The target is a putative lipoprotein from Teredinibacter turnerae.

Target sequence: MLRRFTLLSLLLALTACGGTEAVFAPQTGFVSIFRLQNNANYTVEVQYRPYSALSSEMIVQQIAAGDEREFFRALKVSADIEQASTPESTFQRLVFIALDGNASYPAIDKLKDSVWAREEDDPVVNYTLSLTDTDFVFATAATPFDEAPDELLLSVR

Starting minibinder sequence: SVNRYLKDPEEYRRKAKKFIEDQLKDAEEKNHNADWMLDVDDREQFIEDLKEVLTKKQFEKFLSYIQ

Modelled complex:
């Protein structure tokens, strides 16, 4: 994790005491923590497949209404926190399903990095997604990941 | 690719050990029970290196998390 651009610092560290901010963050790794804040009134099921997966099966976890939970971590061995894994670089597939016994809502694809709240606390990067009832009510039918982003971009004026 | 700010393989292994130990401690403190992705240049070599520097208990717990 101690992979900052510290070459200048290393050259100057022979002459400078206390230039140690890189030392607080392990040079061999960073961890991205993916969290769902379920502000909906239903249990939300997250289904995901990371790029590192050895199997094509989706990993499934359920998060109760009103709960917030870490559901996955991506450990990156790198020099810089900017190289830490993101939702887009971590998940080959990621969808959220409302488990409502009275209604069927389409699965939600939230794979774009920009829809997550990102907070750095070196060597940790927290990615938090907040979902509410509105996210499920207005969702269209599940869309293949490749199609929706391109179509949305083309519709922007 | 691994940045070469580290001077030698032993220093790299020591820092990797510290990083993984910290993550194992944090996971225990937070009751984490989901999987980890391990994104490294040479996954098999990284795991073999950790086996040499972690205790048996630590290594088994680490393996229980990774994909």
């Amino acid at each position: 994790m101690l992979r900052r651009f510290t070459l200048l610092s290393l050259l100057l560290a022979l002459t400078a005491c206390g230039g140690t901010e890189a030392v607080f963050a392990p040079q061999t790794g960073f961890v991205s923590i993916f969290r769902l804040q379920n502000n909906a009134n239903y249990t939300v099921e997250v289904q995901y497949r990371p790029y590192s997966a050895l199997s094509s099966e989706m990993i499934v976890q359920q998060i109760a209404a009103g709960d917030e939970r870490e559901f996955f971590r991506a450990l990156k061995v790198s020099a810089d926190i900017e190289q830490a894994s993101t939702p887009e670089s971590t998940f080959q597939r990621l969808v959220f399903i409302a488990l409502d016994g009275n209604a069927s809502y389409p699965a939600i694809d939230k794979l774009k990095d920009s829809v997550w709240a990102r907070e750095e606390d070196d060597p940790v990067v927290n990615y938090t997604l907040s979902l509410t009832d509105t996210d499920f009510v207005f969702a269209t039918a599940a869309t293949p990941f490749d199609e929706a982003p391109d179509e949305l971009l083309l519709s922007v004026r | 690719s691994v940045n070469r700010y580290l001077k030698d393989p032993e220093e790299y292994r020591r820092k990797a050990k510290k990083f993984i130990e910290d993550q194992l401690k944090d996971a225990e403190e937070k009751n984490h029970n989901a999987d980890w992705m391990l994104d490294v240049d040479d996954r098999e070599q990284f795991i073999e290196d950790l086996k040499e520097v972690l205790t048996k208990k630590q290594f088994e717990k680490f393996l229980s998390y990774i994909q």

All structures and binding effects described here are computed predictions, not measurements.

## Variant 1: Y5→D

Would you expect Y5→D to push the binder's predicted affinity up or down?

Result: Neither direction, it seems. In the binder's first helix, Y5 rests against target F5. Aspartate makes no lasting contact and the binder shifts, yet the aromatic pairing appears dispensable. The starting design remains the current lead.

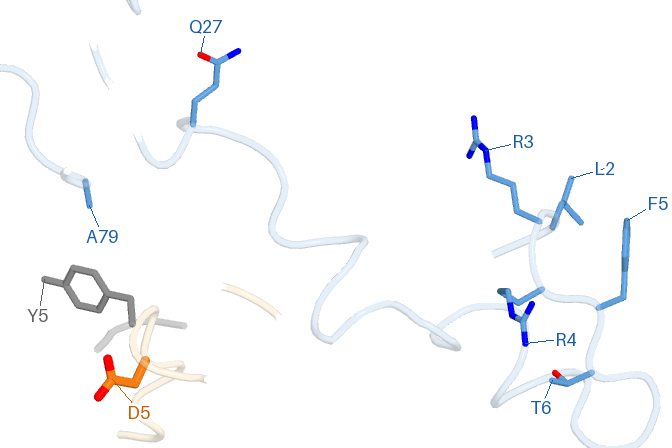
Y5→D near target F5, T6 and Q27, with the old side chain gray, the new one orange and target residues blue. Dashes in these pictures mark polar contacts in a single prediction; some don't hold up in repeat predictions, and the text doesn't count them.

## Variant 2: M37→T

Does M37→T compromise modelled binding?

Result: No, binding is predicted to stay intact. On the binder's strand, M37 contacts target S52, F72, A74 and T90, and makes backbone hydrogen bonds with target R73 and L75. Threonine keeps those bonds, loses T90 and hydrogen-bonds to S52. The pose shifts, and binder Q67 meets target I59. Gains may offset losses, and the substitution is not kept.

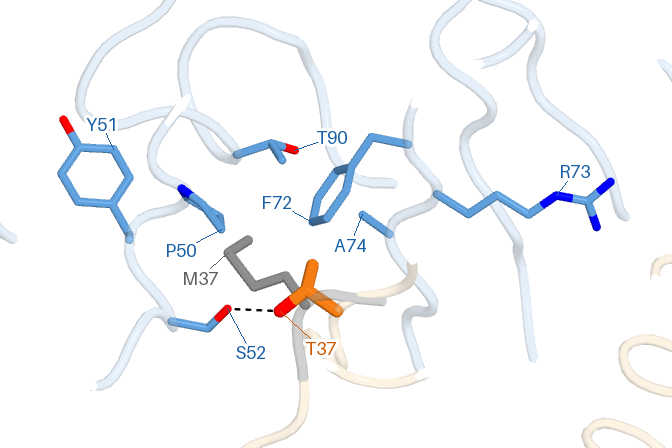
M37→T among target S52, F72, A74 and T90.

## Variant 3: F19→T

Is the F19→T variant predicted to bind less well than the current lead?

Result: Yes, less well. From the binder's second helix, F19 lies against target G29, F30 and L75. The threonine variant cannot be placed reliably, so its contacts are unknown. A small, polar side chain probably cannot cover this patch as the ring does.

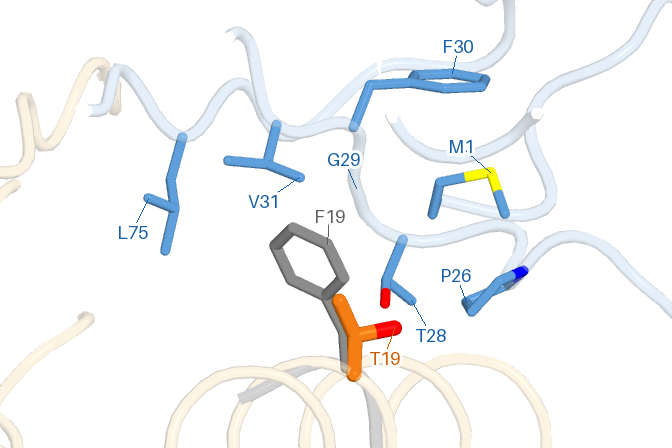
F19→T beside target G29, F30 and L75.

## Variant 4: D39→P

Does the D39→P variant lose predicted affinity for the target?

Result: Yes, a large loss is predicted. Binder strand residue D39 forms a backbone hydrogen bond with target L75 and a salt bridge with target K76. With proline, no dependable binding arrangement emerges. Proline lacks both a charge and a backbone amide hydrogen, so it may undermine both interactions.

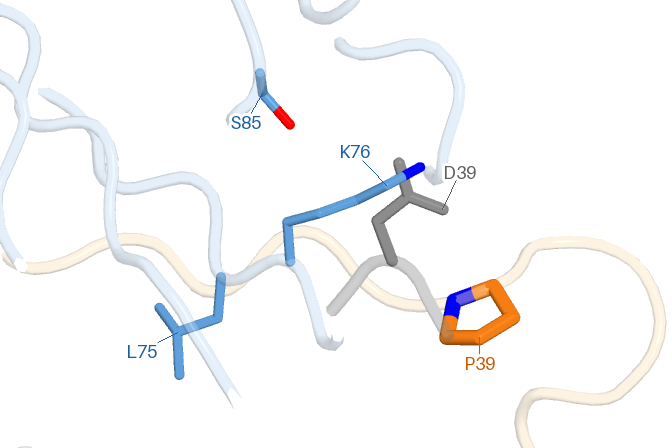
D39→P near target L75, K76 and S85.

## Variant 5: D26→R

In your view, does D26→R send the computed affinity up or down?

Result: Down, by a wide margin. D26, in the binder's second helix, forms a salt bridge with target R73. The variant's position on the target is uncertain, but reversing the charge probably turns that attraction into repulsion.

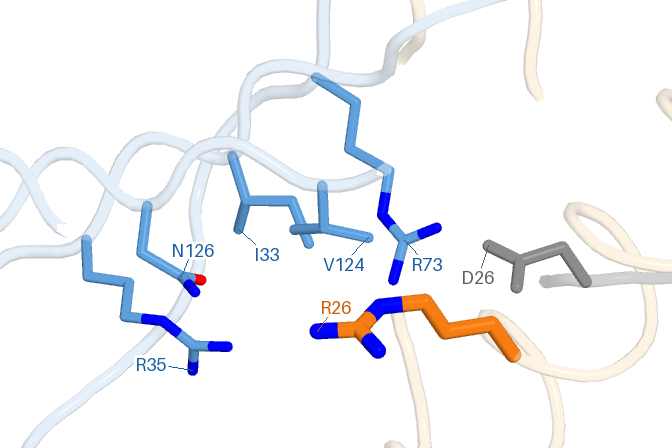
D26→R with target I33, R35 and R73.

## Variant 6: M37→I

Tell me if M37→I compromises predicted binding.

Result: Yes, binding is expected to suffer. Binder M37 reaches target S52, F72, A74 and T90, whereas the isoleucine variant has no trustworthy placement. Branching near the backbone cannot be the whole explanation, since threonine also branches and is tolerated. Perhaps threonine compensates through its hydrogen bond to target S52, which isoleucine's side chain cannot make.

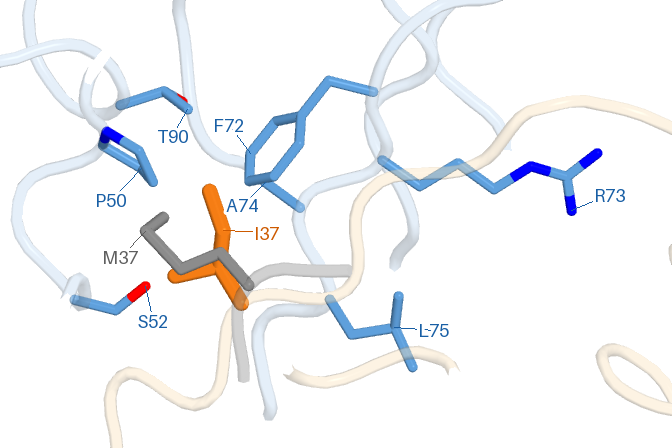
M37→I among target S52, F72, A74 and T90.

## Variant 7: D22→L

Is the D22→L variant expected to bind less well than the current lead?

Result: No, it is predicted to bind better. Neither side chain at this position in the binder's second helix keeps in contact with the target, so the benefit looks indirect. Leucine favors helices and may steady this one. As the pose shifts, binder Q23 meets target L75, binder D35 hydrogen-bonds to target Y48 and binder Q67 reaches target F72, while binder H32 leaves target R73. This variant becomes the current lead.

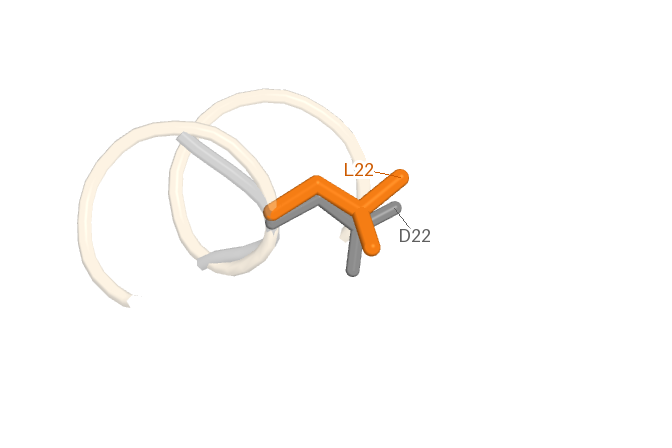
D22→L, with no target residue near enough to be drawn.

## Variant 8: K30→Q

Does the K30→Q variant lose modelled affinity?

Result: Yes, a great deal. In the current lead, K30 on the binder's second helix sits near the like charges of target R35 and R73, but also forms a salt bridge with target E70. Glutamine holds no lasting contact, the binder shifts, and its Q23 loses a hydrogen bond to target R73. Those lost attractions seem to outweigh any relief from repulsion.

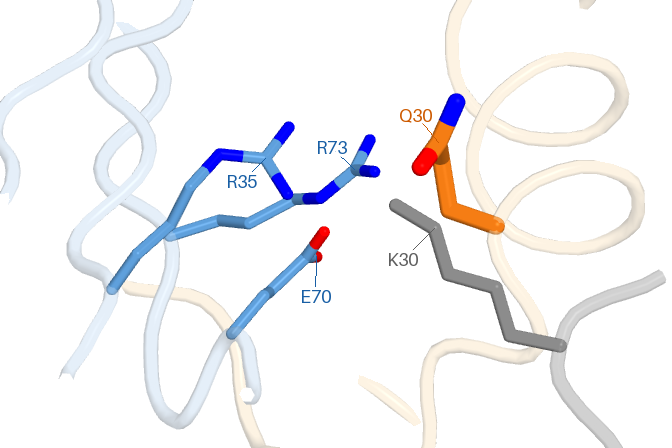
K30→Q near target R35, E70 and R73.

## Variant 9: F19→Q

Which way does F19→Q move the predicted affinity?

Result: Sharply down. Binder F19 now covers target G29, F30, V31 and L75, and the glutamine variant cannot be positioned with confidence. Glutamine has some reach, but its polar amide is probably a poor match for this largely nonpolar surface.

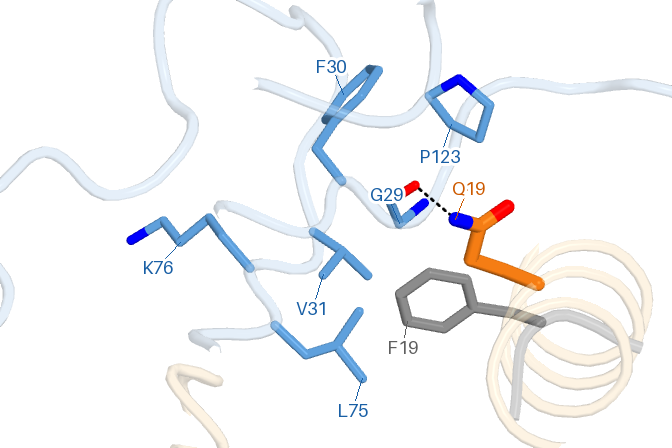
F19→Q beside target G29, F30, V31 and L75.

## Variant 10: V2→L

Does V2→L compromise computed binding?

Result: Yes, binding is predicted to be severely compromised. V2, in the binder's first helix, only grazes target Q27, and the leucine variant has no reliable pose. So faint a contact does not explain so large a loss.

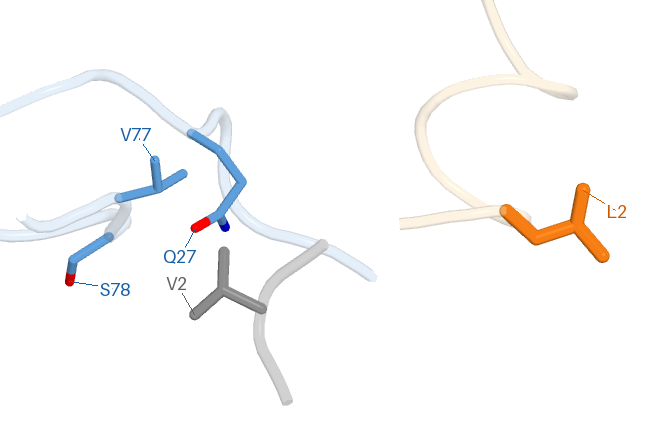
V2→L near target Q27, V77 and S78.

## Variant 11: F19→V

Is the F19→V variant modelled to bind less well than the current lead?

Result: Yes, far less well. Without the ring that spans target G29, F30, V31 and L75, the binder's placement is again uncertain. Valine is nonpolar, so hydrophobicity alone appears insufficient. Together with threonine and glutamine, it suggests that this site needs a large, flat side chain.

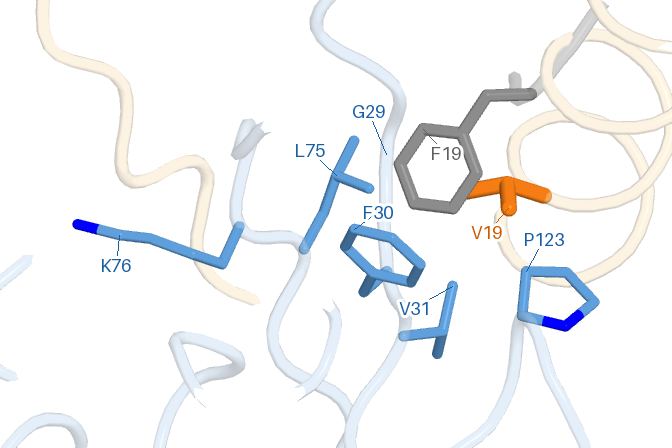
F19→V beside target G29, F30, V31 and L75.

## Variant 12: Q23→I

Does the Q23→I variant lose predicted affinity?

Result: Yes, the computed loss is large. From the binder's second helix, Q23 lies against target V31 and L75 and hydrogen-bonds to target R73. Isoleucine retains only the L75 contact, and the binder adopts a different pose. Glutamine's length and polar tip may both help hold the helix in place.

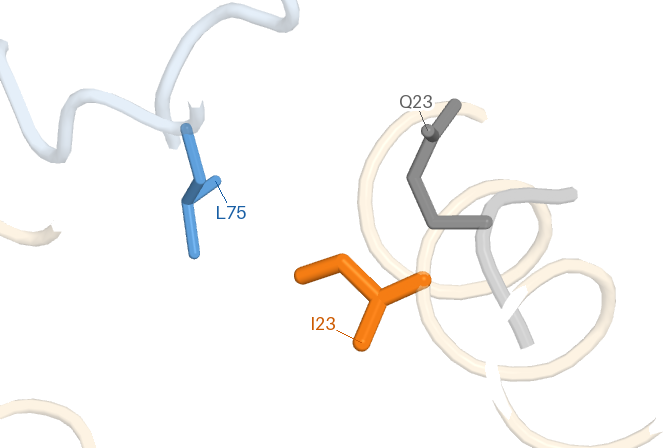
Q23→I next to target L75.

## Variant 13: H32→T

Would you say H32→T pushes the modelled affinity up or down?

Result: Up, by a large margin. H32, in the loop before the binder's strand, only brushes target E70. Threonine sits against E70 and hydrogen-bonds to it, while binder A34 gains contact with target E70, F71 and F72. Binder D26 is no longer near the like charge of E70, though binder D35 loses its hydrogen bond to target Y48. The smaller side chain probably lets the loop settle closer. H32→T joins D22→L in the current lead.

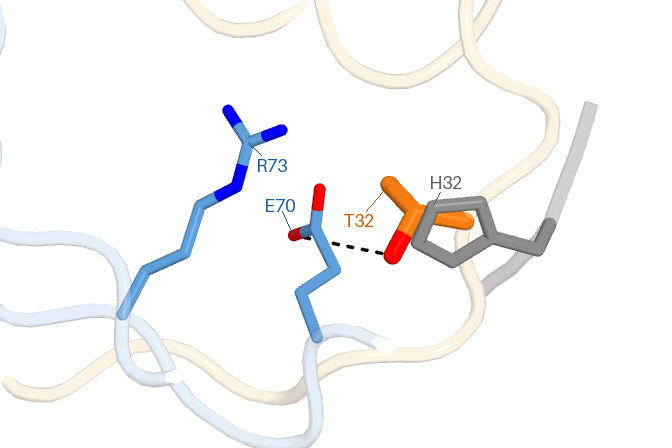
H32→T near target E70 and R73.

## Variant 14: K15→E

Tell me whether K15→E compromises predicted binding.

Result: Yes, binding is expected to be much weaker. K15, in the binder's second helix, lightly touches target P26 and Q27; glutamate grazes only P26. The pose shifts, and binder F19 and D39 gain contacts with target V77. However, binder L38 leaves target L75, and D39 loses its salt bridge to target K76 and its hydrogen bond to target S85. The charge reversal may act indirectly, by unsettling the strand.

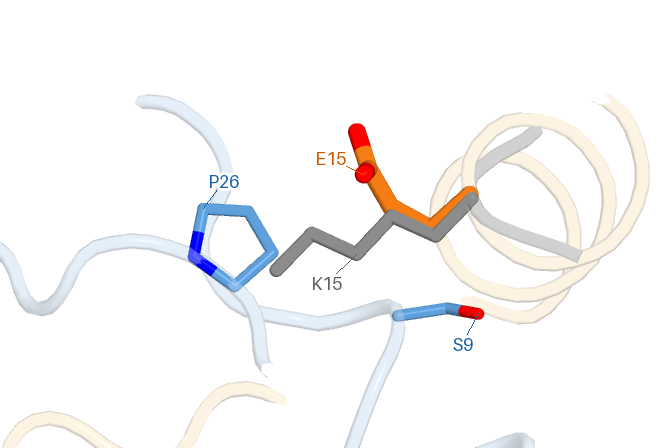
K15→E near target S9 and P26.

## Variant 15: R4→L

Is the R4→L variant predicted to bind less well than the current lead?

Result: Yes, less well. R4, in the binder's first helix, has no persistent contact with the target. Leucine just reaches target T28, and the binder shifts. These contacts offer no clear reason for the decline.

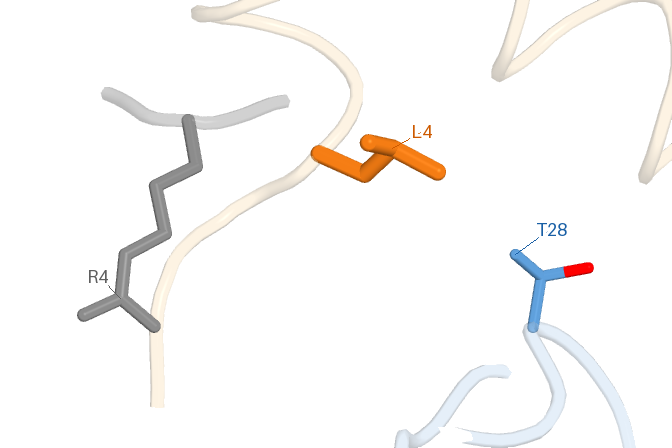
R4→L beside target T28.

## Variant 16: D39→Q

Does the D39→Q variant lose computed affinity?

Result: Yes, a large loss is predicted. Binder D39 pairs with the backbone of target L75, forms a salt bridge with target K76 and hydrogen-bonds to target S85. The variant cannot be placed dependably. Unlike proline, glutamine keeps an ordinary backbone, which suggests that aspartate's short, charged side chain matters in itself.

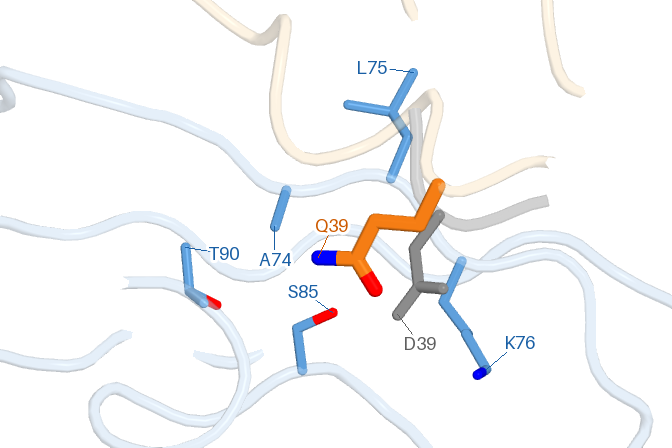
D39→Q near target L75, K76 and S85.

## Variant 17: K15→H

Do you think K15→H moves the predicted affinity up or down?

Result: Neither, it seems. Histidine gives up binder K15's faint contacts with target P26 and Q27 at no evident cost. The trouble with glutamate therefore probably comes from adding a negative charge rather than from removing lysine. The current lead keeps K15.

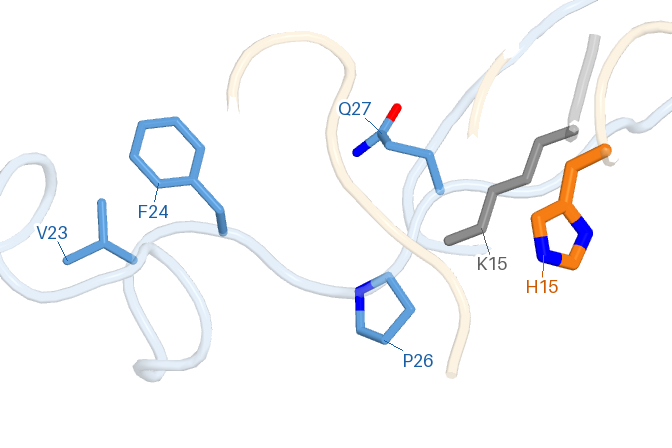
K15→H near target F24, P26 and Q27.

## Variant 18: D35→P

Does D35→P compromise modelled binding?

Result: It doesn't; binding is predicted to strengthen. At this binder loop position just before the strand, both residues lie against target F72 and form a backbone hydrogen bond with target R73, so the contacts do not explain the gain. Proline can still accept a hydrogen bond through its carbonyl, and its ring may hold the loop in the bound shape. D35→P is carried into the current lead.

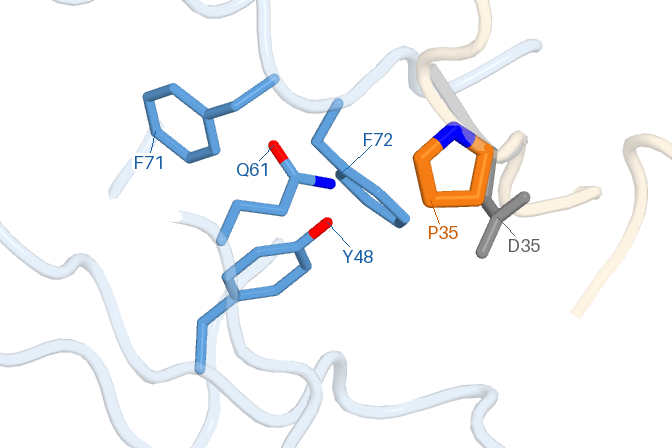
D35→P near target Y48, Q61, F71 and F72.

## Variant 19: A27→G

Is the A27→G variant expected to bind less well than the current lead?

Result: Yes, less well. A27, in the binder's second helix, skims target R73, a contact glycine does not maintain. Binder Q23 gains a hydrogen bond to R73, but binder T32 loses its bond to target E70. Glycine's flexibility may loosen the helix and the following loop. A27 stays.

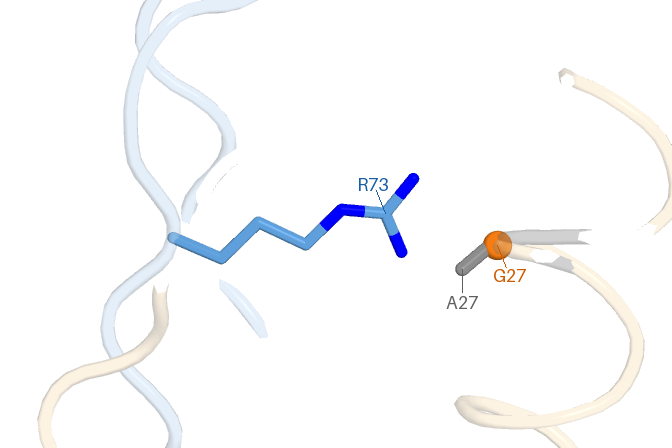
A27→G next to target R73.

## What this target wants

The best design of the series carries D22→L/H32→T/D35→P and is predicted to bind far better than the starting design.

Final sequence: SVNRYLKDPEEYRRKAKKFIELQLKDAEEKNTNAPWMLDVDDREQFIEDLKEVLTKKQFEKFLSYIQ

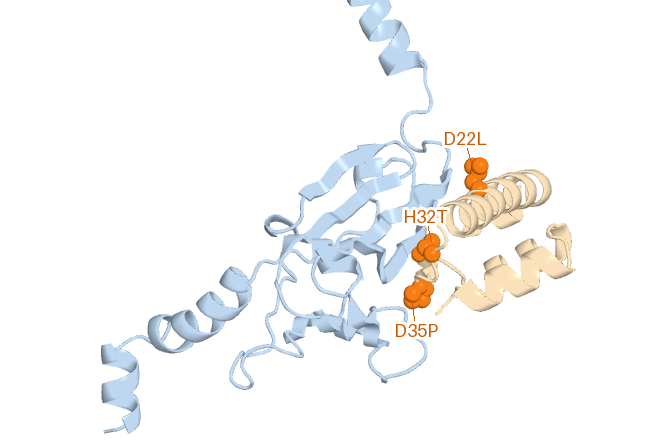
The whole final complex, with the target pale blue, the binder pale orange and the side chains of D22→L/H32→T/D35→P as orange spheres.

The predictions favor a binder whose residues 35 to 39 pair with the target's backbone at R73 and L75. Binder W36 and L38 add side-chain contacts there, though neither is varied. Position 37 suits methionine and tolerates threonine, but not isoleucine. Position 39 favors aspartate, near target K76 and S85, over glutamine or proline. In the preceding loop, a small hydrogen-bonding threonine at 32 suits target E70, and a rigid proline at 35 fits against target F72.

On the binder's second helix, the predictions favor an aromatic ring at 19 over target G29, F30 and L75, glutamine at 23 beside target V31, and a negative charge at 26 facing target R73. Lysine is preferred to glutamine at 30 despite nearby positive charges, and leucine at 22 appears to help indirectly.

The predictions count against smaller or polar replacements for binder F19, isoleucine at 23, charge reversal at 15 or 26, and glycine at 27. They also disfavor leucine at binder positions 2 and 4, even though those positions have little contact with the target.